The surface we are looking at belongs to a DUF2783 domain-containing protein from Hyphomicrobiales. Its helices present a patch of isoleucines and leucines, bordered by polar and charged residues, and an antibody Fv covers it. Every structure and binding effect here is predicted by a model, and none is an experimental finding.

Here is the target: MQTTIRNPVSPDQLTLLQQVFDETCAQHQIDKASPDGEALAIILVHSLQKGLGDREKLEALAQILAENR

And here is the starting antibody: VH: EVQLVQSGAEVKKPGESLKISCKGSGYSSNILWIGWVRQMPGKGLEWMGIIWPLVDFTRYSPSFQGQVTISADKSITTAYLQWSSLKASDTAMYYCARIRRGGLTGKPDLWGQGTLVTVSS VL: DIVMTQTPLSSPVTLGQPASISCRSSQSLLSSNGKNYLSWLQQRPGQPPRLLIYEASNRFSGVPDRFSGSGAGTDFTLKISRVEAEDVGVYYCMQYYSAPPTFGGGTKVEIK

Modelled complex:
């Protein structure tokens, strides 16, 4: 039985996620309002909820997403 | 050479379950996004959904949400499409495709050979 | 969802003559990065689809140069400059601008 319960996301984690999102969009010239920006945000939130929420991991995932577009 | 190899054709009865597979051979699962596409006999192509196995991320087309389950085993670079209770209207060819431009949508630059699913009494 | 409308439904063509297929989207596929996220797929009889054109006009690797794509925004065209026997099949446009990706209804190219 899968009973995984998502941990609440802290304000500090949300701040980190926002920083990684903003930096990645700037580095790769991603319009935050575009489908690419939406996809990046959705996947970063998902990754944070899965426990991949330290800065280095979020940055690595963001880079993979931005580079493979 | 990167390839997508799908499981073989299936002949099933209504109400039975089914899980078909799409195995990638190639490089990093980091960039392997797999989409599923249905083609009913004599009809066009329909997007079903996408999975990124690296982080177990899935997104369904609205018309397929709740109708099928898309899953993956990243350790063997395999994606799955699954029905808990097949209907005759599920009779179709099912393709998997590698999706480039990472995220919720992208171009399907590599296709599996297809899995024919026939559901009849 | 973005609706994709293809015309014609069927394109019988004399061998060696050009073919032209139109695709219109219900909204613009032009991204702020200047790219039009429109692809063209070919499905030969009994085969899976294959990618021909991406970003409206870029030929995918291994695609003969008799295939060309053009257009922007909401109106796109696939042209085959000289149809060969191996080009028989169904051609689909597909938008990948926003989720879910959507396909045109297909255009059957056949030799008359």
């Amino acid at each position: 039985m899968q009973t995984t319960i998502r941990n609440p996301v802290s304000p500090d984690q949300l701040t980190l996620l926002q920083q990684v999102f903003d930096e990645t969009c700037a580095q790769h010239q991603i319009d935050k309002a575009s489908p690419d920006g939406e996809a990046l945000a959705i996947i970063l939130v998902h990754s944070l909820q899965k426990g991949l929420g330290d800065r280095e991991k979020l940055e690595a995932l963001a880079q993979i997403l931005a580079e493979n577009r | 050479e990167v390839q997508l190899v799908q499981s073989g054709a299936e002949v099933k009865k209504p109400g039975e379950s089914l899980k078909i597979s799409c195995k990638g051979s190639g490089y990093s699962s980091n960039i392997l996004w797999i989409g599923w596409v249905r083609q009913m006999p004599g009809k066009g192509l329909e997007w079903m959904g996408i999975i990124w196995p690296l982080v177990d991320f899935t997104r369904y087309s609205p018309s397929f949400q709740g109708q099928v389950t898309i899953s993956a085993d990243k350790s063997i670079t395999t994606a799955y499409l699954q029905w808990s209770s097949l209907k005759a209207s599920d009779t179709a060819m099912y393709y998997c495709a590698r999706i480039r431009r990472g995220g919720l949508t992208g171009k399907p630059d590599l296709w599996g050979q297809g899995t024919l699913v026939t559901v009849s009494s | 969802d973005i609706v994709m409308t293809q015309t014609p439904l069927s394109s019988p063509v004399t061998l060696g003559q050009p073919a032209s297929i139109s695709c219109r989207s219900s909204q613009s596929l032009l991204s702020s990065n200047g790219k039009n996220y429109l692809s063209w797929l070919q499905q030969r009889p009994g085969q899976p689809p294959r990618l021909l054109i991406y970003e409206a006009s870029n030929r995918f690797s291994g695609v003969p140069d008799r295939f060309s794509g053009s257009g922007a925004g909401t109106d796109f065209t696939l042209k085959i400059s000289r149809v060969e026997a191996e080009d028989v099949g169904v051609y689909y446009c597909m938008q990948y601008y926003s989720a879910p990706p959507t396909f045109g209804g297909g255009t059957k190219v056949e030799i008359k």

HC and LC mark the antibody's heavy and light chains, and residues without either label are the target's. Numbering runs sequentially along each chain. Each design is compared with the parent sequence, the best one so far.

## Design 1

Changing HC Asp56 to Ala, LC Tyr97 to Phe and LC Ser98 to Gln renders the antibody a weaker predicted binder. In CDR-H2, HC Asp56 forms a salt bridge with Lys50, which alanine cannot do, while both CDR-L3 residues rest against Pro35. The lost charge may matter, but the edits come together and the variant has no reliable pose.

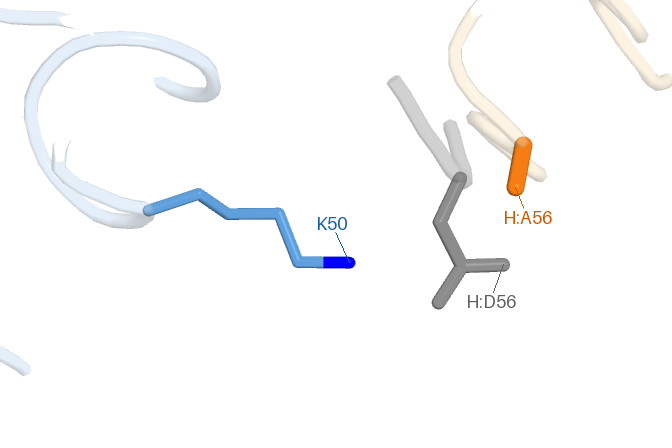
HC Asp56 to Ala beside Lys50, with the old side chain gray, the new one orange and the target blue. Dashes in these pictures mark polar contacts in a single prediction; a bond that most other predictions lack is treated as absent in the text.

## Design 2

We assess HC Asn30 to Tyr, HC Asp56 to Ser and HC Leu104 to Phe, and the design is predicted to underperform the parent sequence. HC Asn30 has no steady partner. Serine gives up the charge facing Lys50, and phenylalanine adds bulk where CDR-H3 meets Ala39. Without a trustworthy pose, either remains a possible cause.

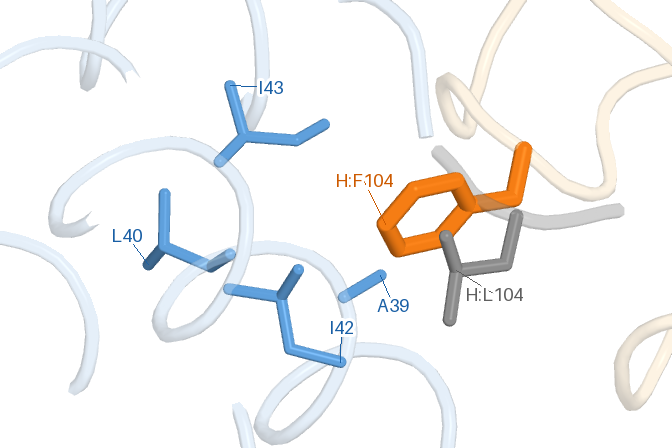
HC Leu104 to Phe, near Ala39, Leu40, Ile42 and Ile43.

## Design 3

For HC Phe57 to Val, the prediction is far looser binding. This CDR-H2 ring lies against Ile42, Ile43 and His46. Valine is hydrophobic too, but probably too short to cover that stretch of helix, and the model cannot place the variant with confidence.

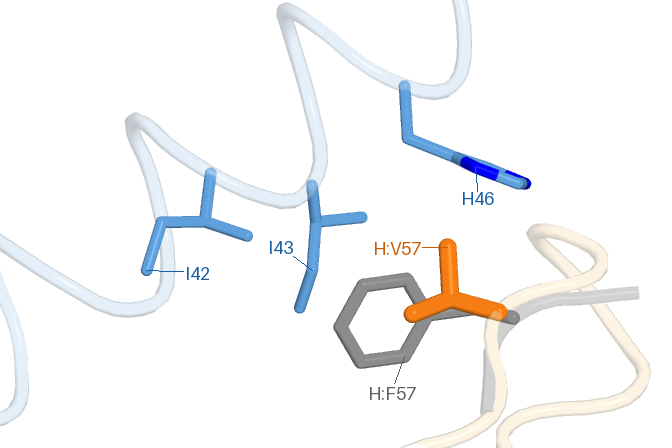
HC Phe57 to Val, overlaid on the parent's pose beside Ile42, Ile43 and His46.

## Design 4

With HC Phe57 to His and LC Ser32 to Ala, the modelled grip loosens. Histidine keeps a ring, but a smaller, more polar one that plausibly suits the isoleucines less. LC Ser32 only grazes Asp31, though with paired edits and an uncertain pose we cannot rule it out.

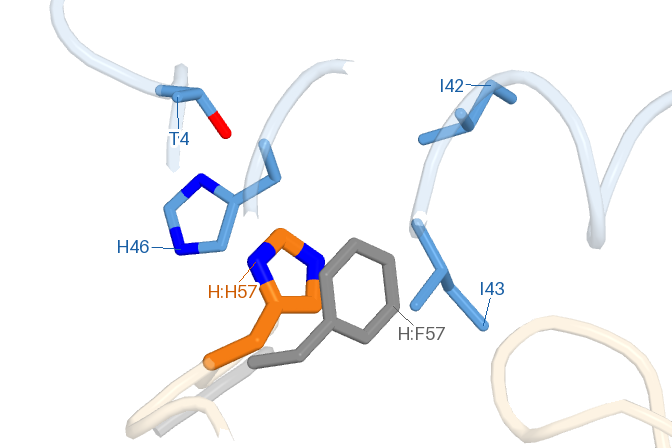
HC Phe57 to His, with Thr4, Ile42, Ile43 and His46.

## Design 5

So, LC Ser31 to Arg versus the parent sequence: the variant is predicted to bind tighter. The CDR-L1 serine has no lasting contact. Arginine hydrogen-bonds to the backbone of Ala33 and Ser34, leans on Ser34 and Pro35, and forms a salt bridge with Glu38. Its length and charge seem to suit this acidic edge.

The pose also shifts. Asp36 trades its salt bridge with HC Arg101 for hydrogen bonds to the backbone of HC Gly102 and HC Gly103, and some CDR-H2 contacts drop away. We carry this edit forward.

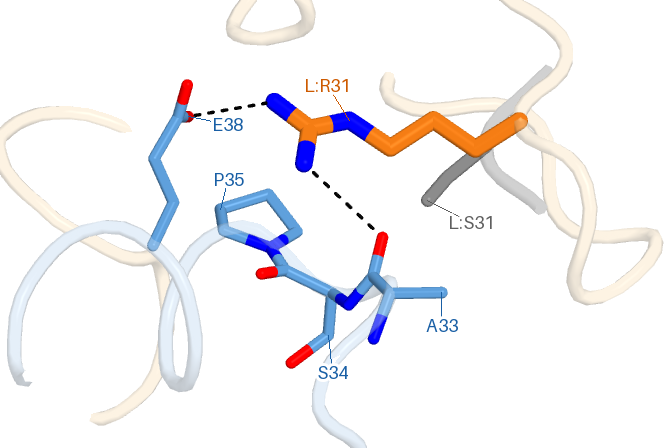
LC Ser31 to Arg near Ala33, Ser34, Pro35 and Glu38, with the old binder overlaid on the new pose.

## Design 6

Changing HC Phe57 to Thr renders predicted binding weaker. Small, polar threonine keeps none of the ring's contacts. HC Trp33 and HC Trp52 also lose Ile43, and the latter loses Leu65, suggesting that the phenylalanine helps seat its neighbours.

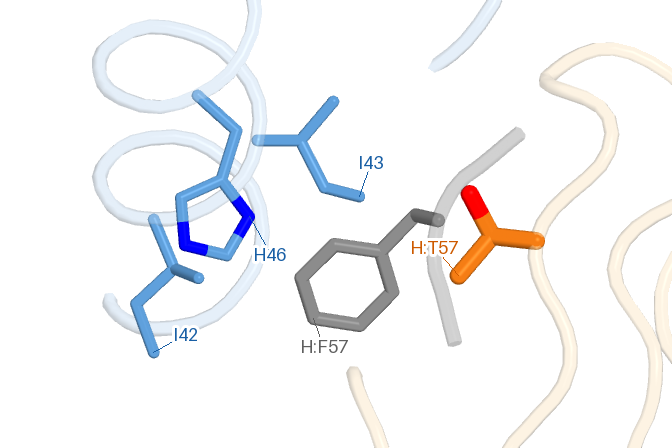
HC Phe57 to Thr, facing Ile42, Ile43 and His46.

## Design 7

We assess HC Arg100 to Trp, LC Tyr37 to Ile and LC Tyr96 to Phe, and predicted binding falls far below the parent sequence. LC Tyr37 sits against Ser34 and Pro35, LC Tyr96 brushes Pro35, and HC Arg100 skims Asn68 and Arg69. Losing the ring at LC position 37 could be costly, but no dependable pose helps us separate the edits.

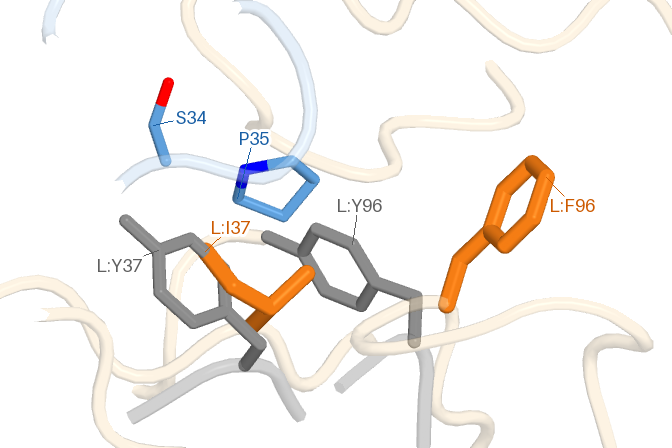
LC Tyr37 to Ile and LC Tyr96 to Phe, overlaid on the parent's pose beside Ser34 and Pro35.

## Design 8

For LC Arg31 to Tyr, the expected outcome is looser binding. Tyrosine touches and hydrogen-bonds to Ser34 and Asp36, but cannot form the Glu38 salt bridge. Asp36 returns from the CDR-H3 glycines to HC Arg101. A large polar side chain apparently does not replace arginine here.

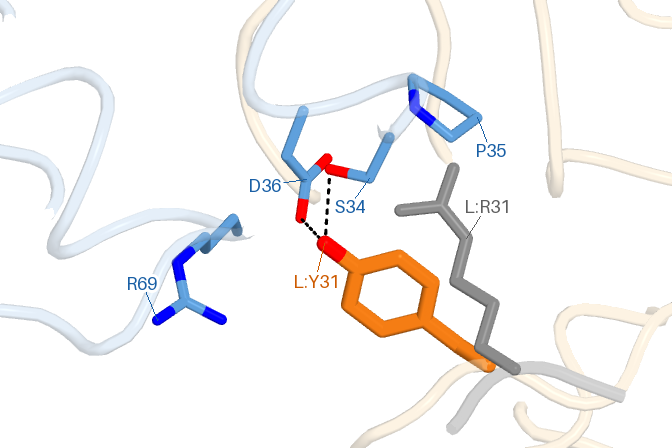
LC Arg31 to Tyr near Ser34, Pro35, Asp36 and Arg69, with the old binder overlaid on the new pose.

## Design 9

With HC Gly103 to Asp, the computed grip loosens sharply. This CDR-H3 glycine offers its backbone to Asp36. Aspartate would put negative charge beside negative charge and restrict the loop's shape, though that is inference, since no convincing pose emerges.

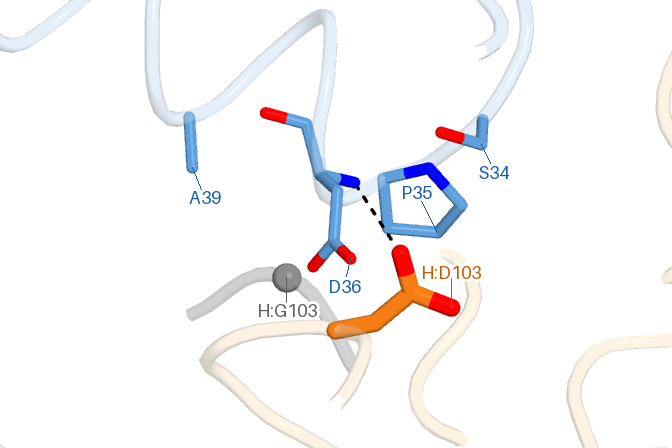
HC Gly103 to Asp, with Ser34, Pro35, Asp36 and Ala39.

## Design 10

So, HC Leu32 to Phe, HC Val55 to Thr and HC Leu104 to Ile versus the parent sequence: predicted binding is weaker. HC Val55 nestles against His46 and Leu61, with a backbone hydrogen bond to His46. Threonine, similar in shape but polar, merely brushes Leu61. HC Phe32 grazes Asn68, and HC Ile104 meets Ile42 instead of Ala39. The valine's lost contacts are a plausible cause, but that edit is not isolated.

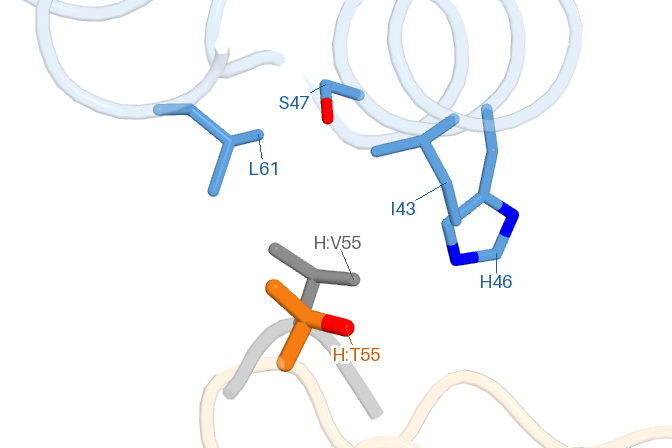
HC Val55 to Thr, among Ile43, His46, Ser47 and Leu61.

## Design 11

Changing HC Leu104 to Asp and LC Tyr96 to Trp renders the antibody a far weaker predicted binder. Aspartate replaces a hydrophobic contact on Ala39 with a charge near Asp36, while tryptophan may crowd Pro35. The pose is unresolved, and either edit could contribute.

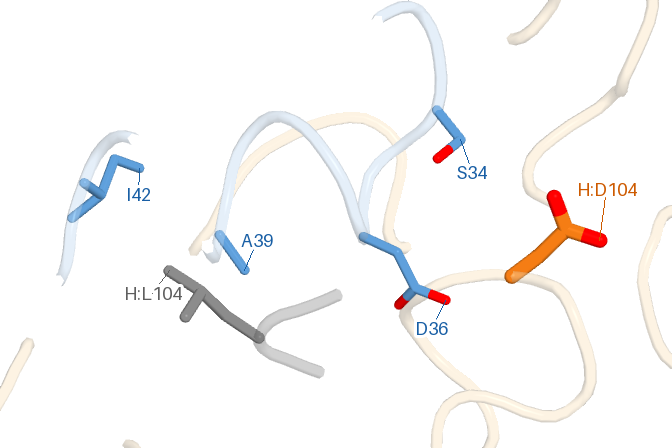
HC Leu104 to Asp, overlaid on the parent's pose near Ser34, Asp36, Ala39 and Ile42.

## Design 12

We assess HC Trp52 to Tyr with HC Thr105 to Ala, and the design is predicted to outperform the parent sequence by a wide margin. In CDR-H2, the smaller ring keeps Ile43 and Leu65 but gives up Leu61. HC position 105 has no steady contact before or after. Elsewhere, HC Arg100 settles against Arg69, HC Arg101 loses its backbone bond to Arg69, and HC Leu104 leaves Ala39. Tyrosine may fit more easily, but the contacts do not explain so large a gain. Both edits go forward.

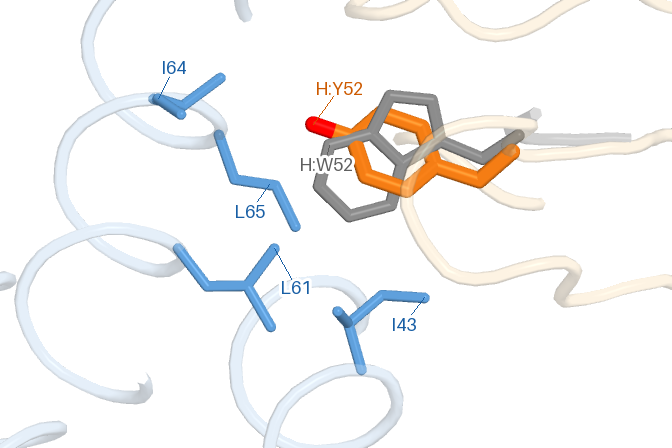
HC Trp52 to Tyr, with Ile43, Leu61, Ile64 and Leu65.

## Design 13

For LC Asn33 to Asp, predicted binding is on par with the parent sequence. The CDR-L1 asparagine hardly reaches Asp31 and Ser34. Aspartate rests against Asp31, where added contact and charge repulsion may cancel. The parent sequence stays.

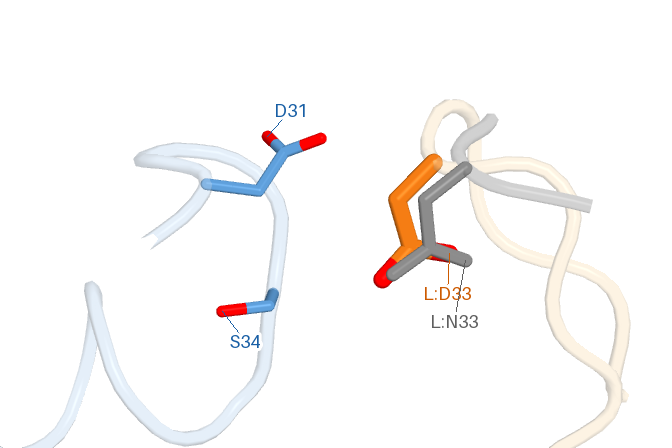
LC Asn33 to Asp, beside Asp31 and Ser34.

## Design 14

With HC Arg100 to Lys, HC Ala105 to Thr and LC Asn33 to Asp, the modelled grip tightens. Lysine keeps the hydrogen bond to Asn68's backbone and still lies against Arg69, but no longer bonds to its backbone. The restored threonine grazes Pro35 and Glu38, and LC Asp33 again sits near Asp31. That edit alone changed little, which points toward the HC edits, although the contacts offer no clear reason. All three go forward.

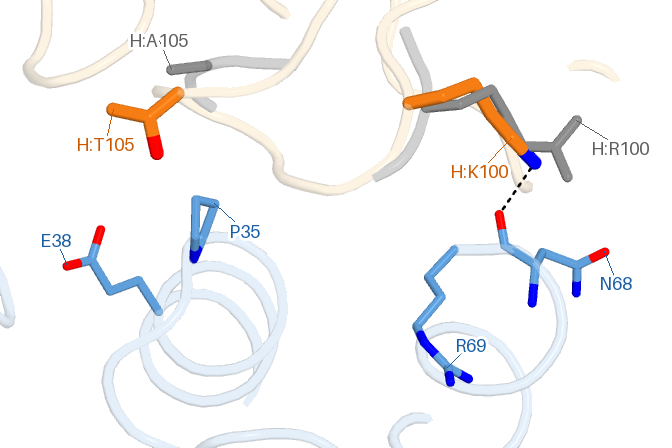
HC Arg100 to Lys and HC Ala105 to Thr, with Pro35, Glu38, Asn68 and Arg69.

## Design 15

So, HC Leu54 to Met and LC Tyr37 to Phe versus the parent sequence: the variant is predicted to bind far more weakly. Yet methionine still meets Ile64, and phenylalanine still meets Pro35, so the contacts leave this unexplained. Leucine's branched shape or tyrosine's hydroxyl may matter.

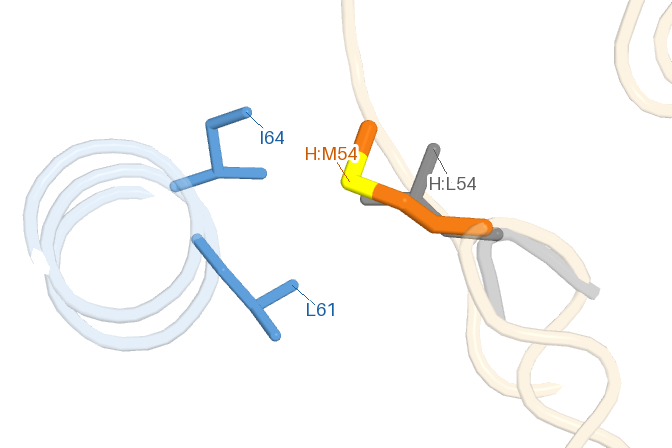
HC Leu54 to Met, beside Leu61 and Ile64.

## Design 16

Changing HC Tyr52 to Leu renders predicted binding weaker. Leucine still touches Ile43 and Leu65, but nearby HC Leu54 loses Ile64, and extra CDR-L1 packing apparently does not compensate. Tyrosine's flat ring may support CDR-H2 better than a branched chain does.

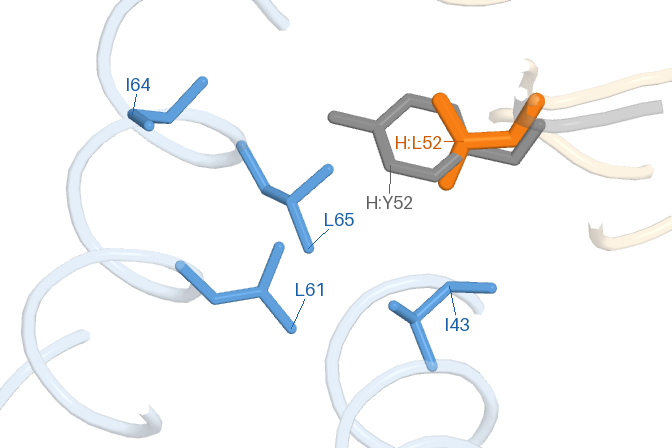
HC Tyr52 to Leu, with Ile43, Leu61, Ile64 and Leu65.

## What this target wants

The best of the series is design 14, predicted to bind far better than the start. It carries HC Trp52 to Tyr, HC Arg100 to Lys, LC Ser31 to Arg and LC Asn33 to Asp.

Here is its sequence: VH: EVQLVQSGAEVKKPGESLKISCKGSGYSSNILWIGWVRQMPGKGLEWMGIIYPLVDFTRYSPSFQGQVTISADKSITTAYLQWSSLKASDTAMYYCARIKRGGLTGKPDLWGQGTLVTVSS VL: DIVMTQTPLSSPVTLGQPASISCRSSQSLLRSDGKNYLSWLQQRPGQPPRLLIYEASNRFSGVPDRFSGSGAGTDFTLKISRVEAEDVGVYYCMQYYSAPPTFGGGTKVEIK

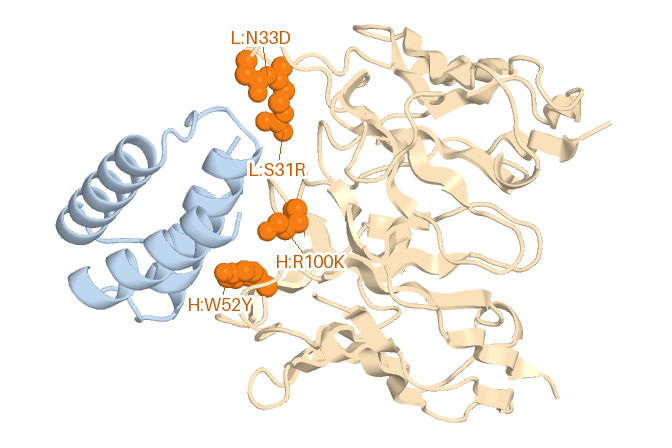
The whole final complex, with the target pale blue, the binder pale orange and side chains that differ from the start as orange spheres.

The predictions favor a closely fitted hydrophobic surface over the helices. That means phenylalanine at HC position 57 against Ile42, Ile43 and His46, and tyrosine at HC position 52 against Ile43 and Leu65. HC Ile31, HC Trp33, HC Leu54, HC Val55 and HC Leu104 complete the patch, though none is tested alone.

At the acidic edge, they favor arginine at LC position 31 to reach Glu38, and glycine at HC position 103 near Asp36. The best design also keeps LC Tyr37 on Pro35 and has HC Lys100 at the backbone of Asn68.

They disfavor small or polar side chains at HC position 57 and added negative charge in CDR-H3 near Asp36. With less certainty, because the edits come in groups, they also disfavor removing HC Asp56 or making even conservative swaps at HC Leu54, HC Val55 and LC Tyr37.